# Nanobody mutations at the surface of an ArsR-type protein

The target was an HTH arsR-type domain-containing protein from Alphaproteobacteria.

Target sequence: MDAEELLGRAQDASNLMKALAHEGRLMILCHLSSGEKSVTELENLLESRQAAVSQQLARLRLEGLVSARRDGKAIYYTLSDPRARRLVEVIYDMFCNSERR

Starting nanobody (VHH): QVQLVESGGGLVQAGGSLRLSCAASGFISSDSASGWYRQAPGKQRELVAAITTDGDTNYADFVEGRFTISRGNAKNTVYLQMNSLSVEDTAVYYCLTTDDYVEDDRSPYWGQGTQVTVSS

Numbering runs sequentially along each chain, without an antibody scheme. All structures and binding outcomes here were computed by a predictive model, not measured.

The site centered on a target helix bearing Ser54, Gln55, Ala58, Arg59, Arg61, Leu62 and Glu63. Its Ala58 and Leu62 formed a nonpolar patch, covered by the binder's Ala33, Leu96 and Thr98. Around it, binder aspartates formed salt bridges: Asp56 with target Arg25 and Arg59, Asp61 with target Lys18, and Asp100 with target Arg61.

Each trial mutated the baseline, meaning the best binder so far, and was judged against it.

## Trial 1: Ala50→Ser

Binder Ala50, in the CDR2 loop, grazed target Arg59, Leu62 and Glu63. With serine there, the design was far less likely to bind, by the model, and was dropped. No reliable pose emerged. The added hydroxyl may have been shielded from water without finding a hydrogen-bond partner.

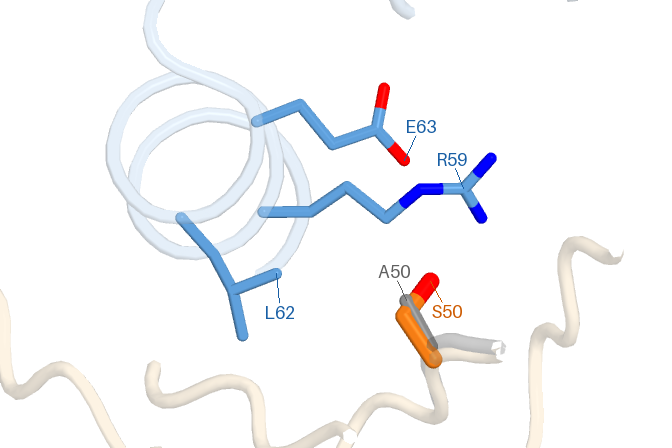
Ala50→Ser is overlaid on the baseline pose, with the old side chain gray, the new one orange, and target Arg59, Leu62 and Glu63 blue. Dashes in these pictures mark polar contacts in a single prediction; the text counts only contacts that most of the models share.

## Trial 2: Asp31→Glu and Thr53→Tyr

Asp31 in CDR1 rested against target Ser54, while Thr53 in CDR2 hydrogen-bonded to target Gln55. The pair came out ahead in the prediction and became the baseline.

Glu31 reached target Ala51 as well as Ser54, and Tyr53 lay against Gln55 without the former hydrogen bonds. Binder Val102 lost its backbone bond to target Arg70. Broader packing may have outweighed these losses, though neither mutation was tested alone.

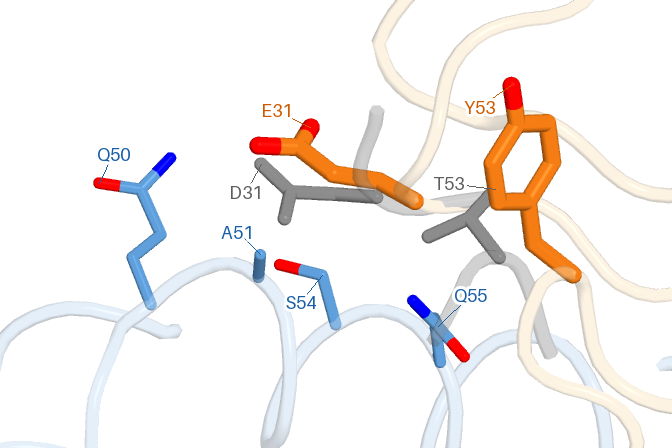
Asp31→Glu and Thr53→Tyr appear with target Gln50, Ala51, Ser54 and Gln55.

## Trial 3: Thr98→Leu

Thr98 in CDR3 touched target Ala58 and Leu62 and hydrogen-bonded to the Ala58 backbone. Leucine was computed to be unfavorable and was not kept. It contacted target Ala58, Arg61 and Leu62, but hydrogen bonds vanished here, between binder Tyr59 and target Lys18, and between binder Ser107 and target Arg61. The longer side chain perhaps nudged the surfaces apart.

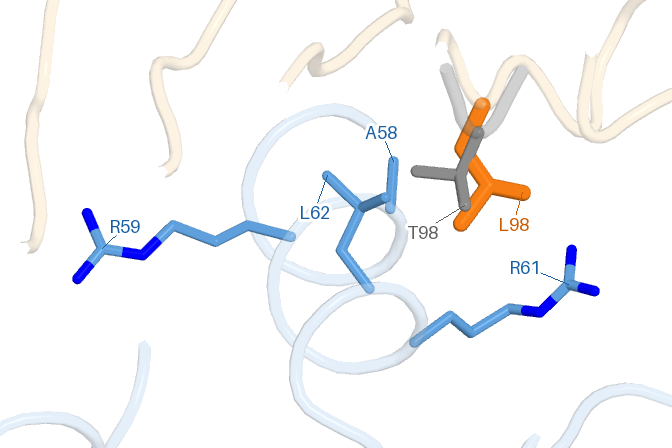
Thr98→Leu is shown with target Ala58, Arg59, Arg61 and Leu62.

## Trial 4: Asp99→Asn

Asp99 in CDR3 had no consistent contact with the target. Its neutral counterpart gave a poorer predicted binder, so aspartate stayed. Asn99 also lacked a steady partner, yet the binder docked differently. The contacts did not explain this result.

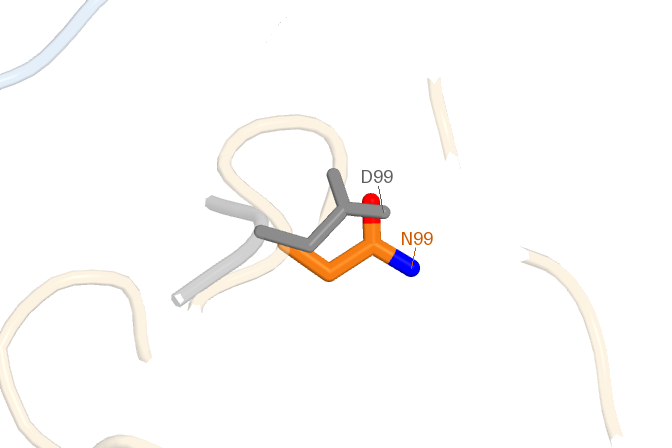
Asp99→Asn is shown with the old binder overlaid on the new pose and no target residue close enough to draw.

## Trial 5: Ala33→Ile and Leu96→Met

Ala33 in CDR1 sat against target Ala58 and Arg59, and Leu96 in CDR3 against target Leu62. Together the mutations were predicted to be very harmful, and both were discarded. The model could not place the binder confidently. Isoleucine may have crowded the helix, or flexible methionine may have fitted less snugly.

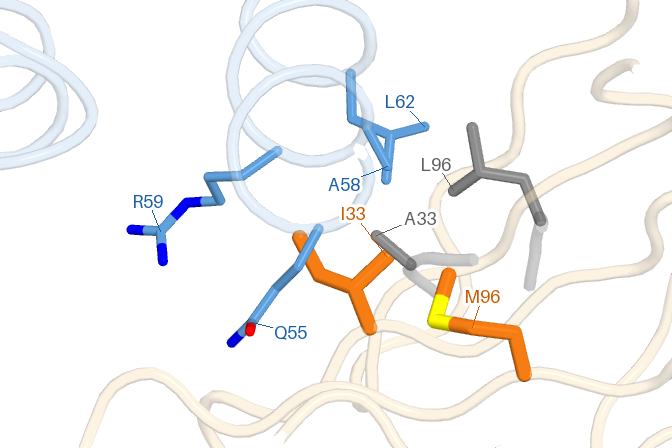
Ala33→Ile and Leu96→Met appear with target Gln55, Ala58, Arg59 and Leu62.

## Trial 6: Gly35→Val and Asp54→Ser

Gly35 in CDR1 lightly brushed target Leu62, while Asp54 in CDR2 held target Gln55 through packing and hydrogen bonds. This variant came out far behind in the prediction, leaving the baseline unchanged. It had no dependable pose. Added bulk at 35, disrupted bonding at 54, or both could have been responsible.

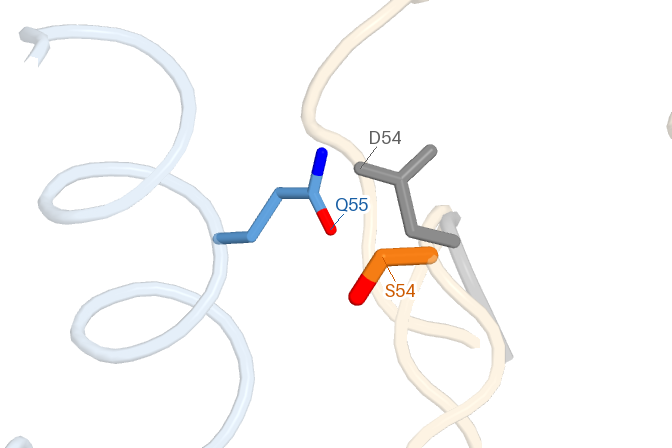
Asp54→Ser is overlaid on the baseline pose beside target Gln55.

## Trial 7: Tyr59→Trp and Pro108→Trp

Tyr59 in CDR2 hydrogen-bonded through its backbone to target Lys18, and Pro108 in CDR3 skimmed target Arg61. By the model, the double mutant was less likely to bind, and it was set aside. Its placement was uncertain, possibly because one or both large rings were hard to accommodate.

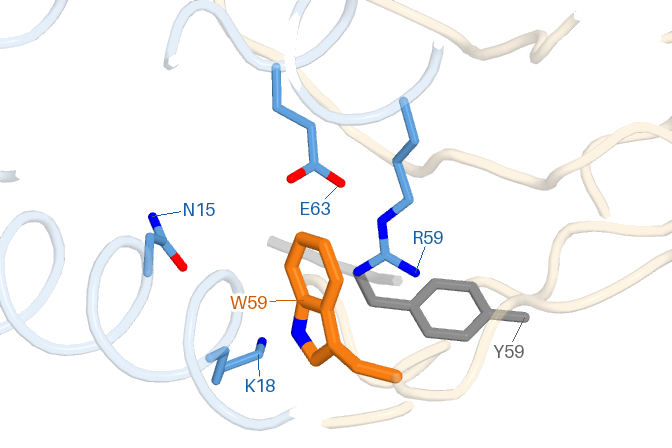
Tyr59→Trp is overlaid on the baseline pose near target Asn15, Lys18, Arg59 and Glu63.

## Trial 8: Asn58→Arg

Asn58 in CDR2 leaned on target Arg59 and hydrogen-bonded to target Glu63. Arginine was predicted to be harmful and was rejected. In an altered pose, it touched Glu63 and bonded to that residue's backbone, but no longer met Arg59. A long, positive side chain probably fitted poorly beside the target's arginine, despite the nearby glutamate.

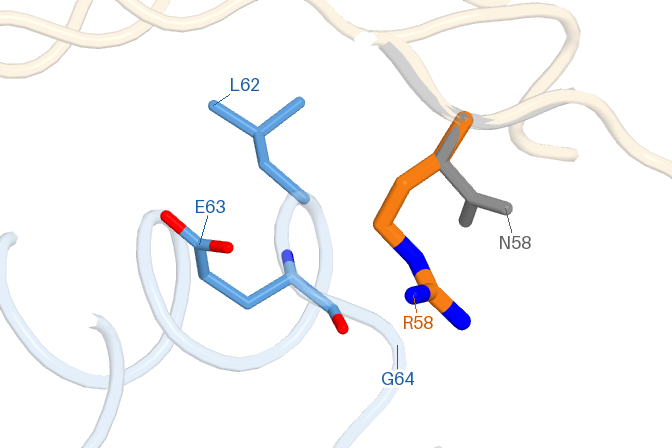
Asn58→Arg appears with target Leu62, Glu63 and Gly64, with the old binder overlaid on the new pose.

## Trial 9: Glu103→Gln

Glu103 in CDR3 had no steady target partner. The mutation was predicted to be harmless but brought no advantage, so glutamate remained. Gln103 likewise made no lasting contact, although binder Thr98 gained one with target Arg61. The charge seemed to matter little in this baseline.

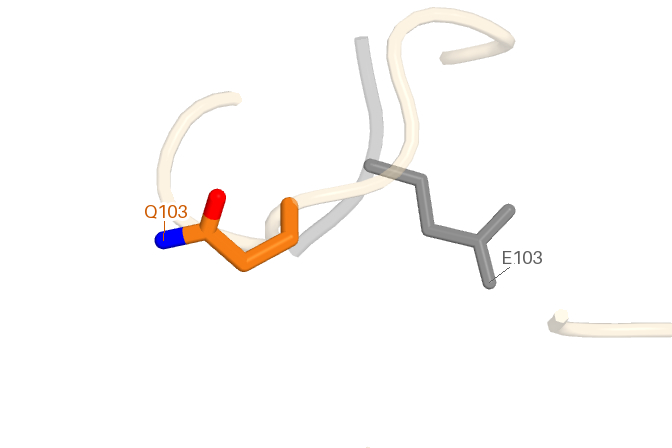
Glu103→Gln is shown with no target residue close enough to draw.

## Trial 10: Glu31→Thr and Thr98→Phe

Binder Glu31 lay against target Ala51 and Ser54, and binder Thr98 against target Ala58 and Leu62. The combination was computed to be strongly unfavorable and went no further. No convincing pose formed. An oversized ring at 98 would be consistent with the leucine result, but shortening residue 31 could also have contributed.

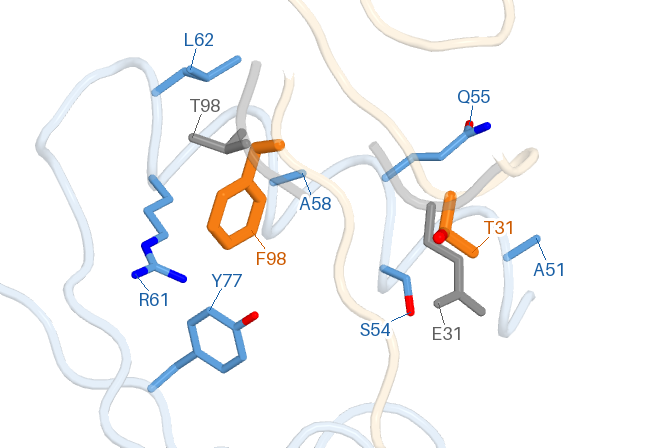
Glu31→Thr and Thr98→Phe appear with target residues including Ala51, Ser54, Ala58 and Leu62.

## Trial 11: Gly35→Ile

Binder Gly35, just within reach of target Leu62, was now mutated alone. The result was a much poorer predicted binder, and glycine was retained. The model found no reliable docking. Glycine's faint contact may have marked a gap too narrow for a branched side chain.

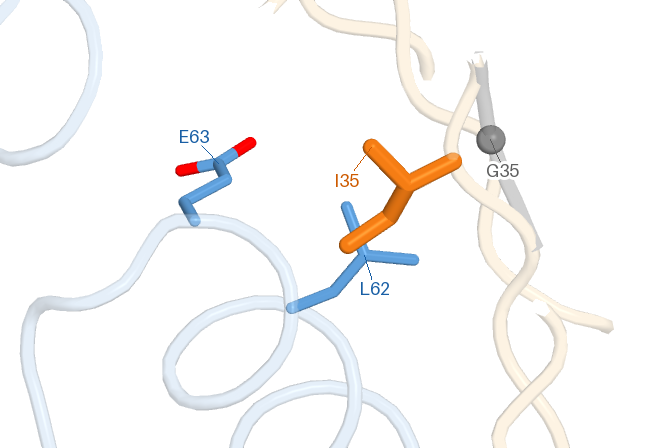
Gly35→Ile is overlaid on the baseline pose beside target Leu62 and Glu63.

## Trial 12: Ser107→Glu

Ser107 in CDR3 hydrogen-bonded to target Arg61 through both backbone and side chain. Glutamate came out behind in the prediction and was not adopted. The pose was too uncertain to assign contacts. Although glutamate complements arginine in charge, serine's short reach may have suited the geometry better.

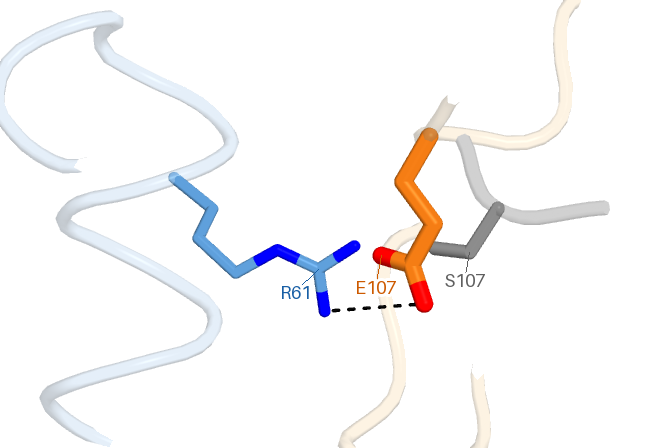
Ser107→Glu is shown with target Arg61.

## Trial 13: Thr98→Asn

Binder Thr98 combined a hydrogen bond to the target's Ala58 backbone with packing against Ala58 and Leu62. Asparagine left the design less likely to bind, by the model, so the baseline stood. It preserved both Ala58 interactions but lost Leu62, while binder Leu47 parted from target Glu63. This suggested that nonpolar contact mattered more here than the hydrogen bond.

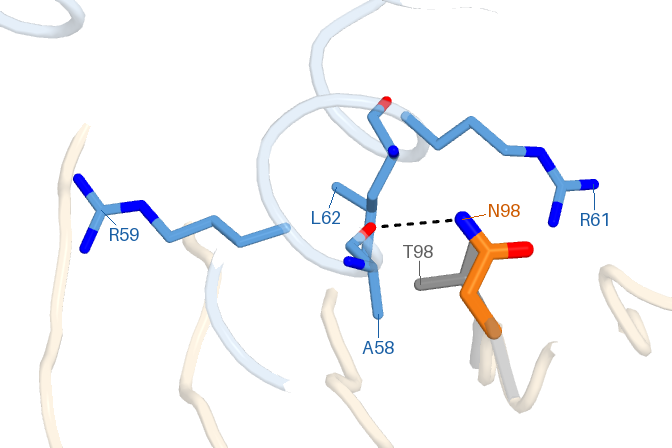
Thr98→Asn appears with target Ala58, Arg59, Arg61 and Leu62.

## Trial 14: Asn58→Thr

Binder Asn58 spanned target Arg59 and Glu63. Threonine was computed to be unfavorable and was dropped. It yielded no trustworthy pose. With both longer and shorter replacements falling behind, asparagine's amide seemed well placed to reach Glu63.

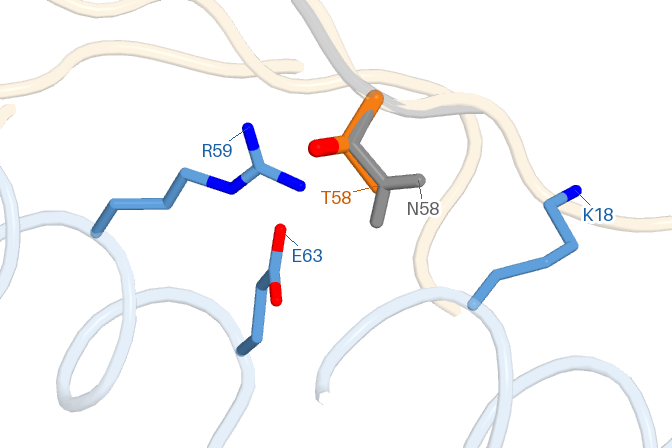
Asn58→Thr is overlaid on the baseline pose near target Lys18, Arg59 and Glu63.

## Trial 15: Asp100→Pro

Asp100 in CDR3 formed a salt bridge with target Arg61 and hydrogen bonds with target Arg70 and Tyr77. Proline gave a better predicted binder, which became the baseline.

Pro100 nestled against target Ser54 and Ala58, and its backbone bonded to Tyr77. The backbones of binder Tyr101 and Val102 gained bonds to Arg70 and Arg61, respectively, and binder Thr98 now touched Arg61. Proline restricts backbone rotation, so it may have favored a loop shape whose contacts repaid the lost salt bridge.

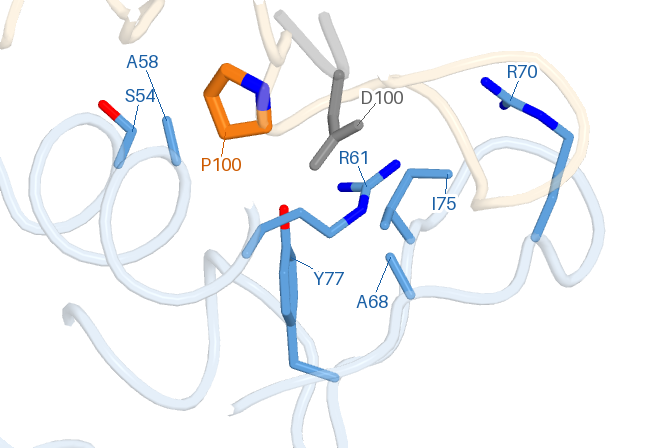
Asp100→Pro appears with target residues including Ser54, Ala58, Arg61, Arg70 and Tyr77.

## Trial 16: Gly35→Trp

Binder Gly35 still made only glancing contact with target Leu62. Tryptophan was predicted to be harmful and was not carried forward. The binder docked differently, with the ring against target Gln55 and Ala58. As with valine and isoleucine, the original pose probably lacked room, although this variant found an alternative.

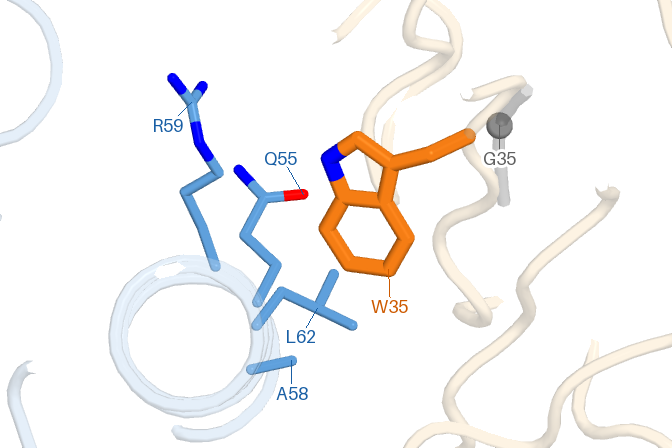
Gly35→Trp appears with target Gln55, Ala58, Arg59 and Leu62, with the old binder overlaid on the new pose.

## Trial 17: Tyr101→Phe

Tyr101 in CDR3 rested on target Val39 and Ser54, with its backbone bonded to target Arg70. Phenylalanine came out about level in the prediction, and tyrosine stayed. All those contacts persisted, suggesting that the hydroxyl contributed little.

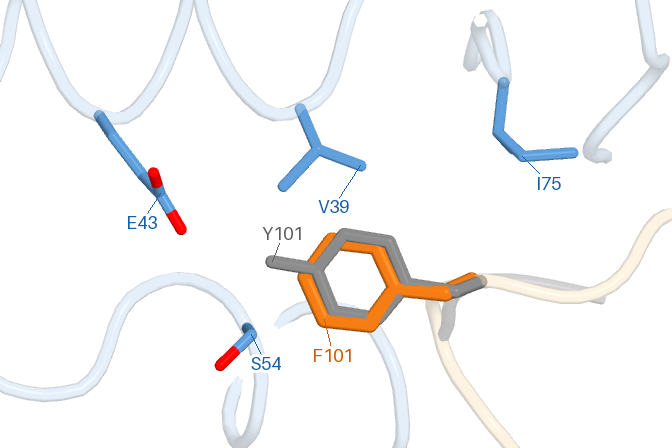
Tyr101→Phe is shown with target Val39, Glu43, Ser54 and Ile75.

## Trial 18: Thr98→Val

Binder Thr98 now contacted target Arg61 and Leu62 while bonding to the target's Ala58 backbone. Valine was predicted to be helpful and entered the baseline. It gave up the hydrogen bond and fitted against all three residues. Valine has nearly threonine's shape, with a methyl replacing the hydroxyl. It probably matched the patch by avoiding both asparagine's polarity and the bulk of leucine or phenylalanine.

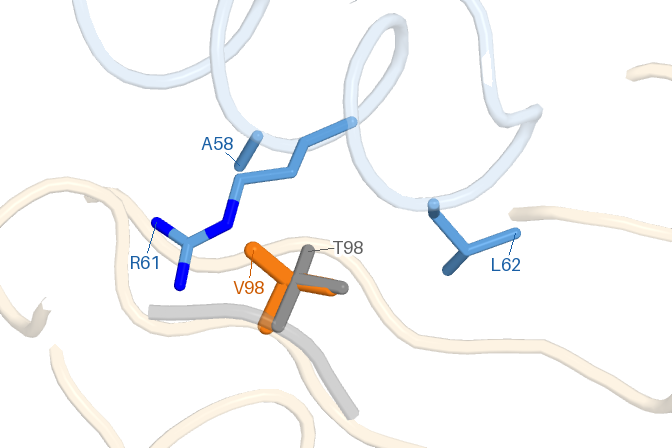
Thr98→Val appears with target Ala58, Arg61 and Leu62.

## The final design

The best design carried Asp31→Glu, Thr53→Tyr, Thr98→Val and Asp100→Pro. By the model, it was far more likely to bind than the start, although confidence in its interface was moderate.

Final sequence: QVQLVESGGGLVQAGGSLRLSCAASGFISSESASGWYRQAPGKQRELVAAITYDGDTNYADFVEGRFTISRGNAKNTVYLQMNSLSVEDTAVYYCLTVDPYVEDDRSPYWGQGTQVTVSS

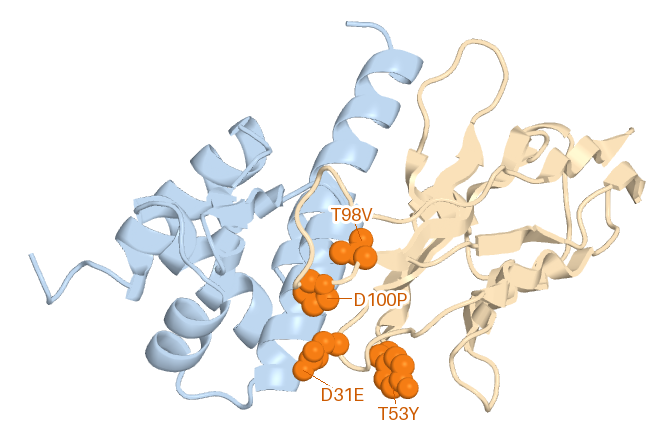
The final complex shows the target in pale blue and the binder in pale orange, with side chains that differ from the start as orange spheres.

## What this target wants from a binder

The predictions favored a close nonpolar fit over target Ala58 and Leu62, supplied by binder Ala33, Leu96, Val98 and Pro100, with small Gly35 and Ala50 alongside. Glu31 and Tyr53 were favored as a pair, and either tyrosine or phenylalanine served at 101.

Polar contacts surrounded this center. Binder Ser30, Thr52 and Asp54 hydrogen-bonded to target Gln55, binder Asn58 to target Glu63, and binder Tyr37 to the target's Leu62 backbone. CDR3 backbone groups, including that of Ser107, held target Arg61. Acidic binder residues met the target's positive charges: Asp56 with Arg25 and Arg59, Asp61 with Lys18, Glu103 with Arg70, and Asp104 with Arg61. Most of these were not tested individually.

The predictions disfavored bulk at binder position 35, serine at 50, large or polar side chains at 98, and the replacements tried for Asn58, Asp99 and Ser107. At the center, they favored compact side chains that matched the space available, even at the cost of a hydrogen bond or salt bridge.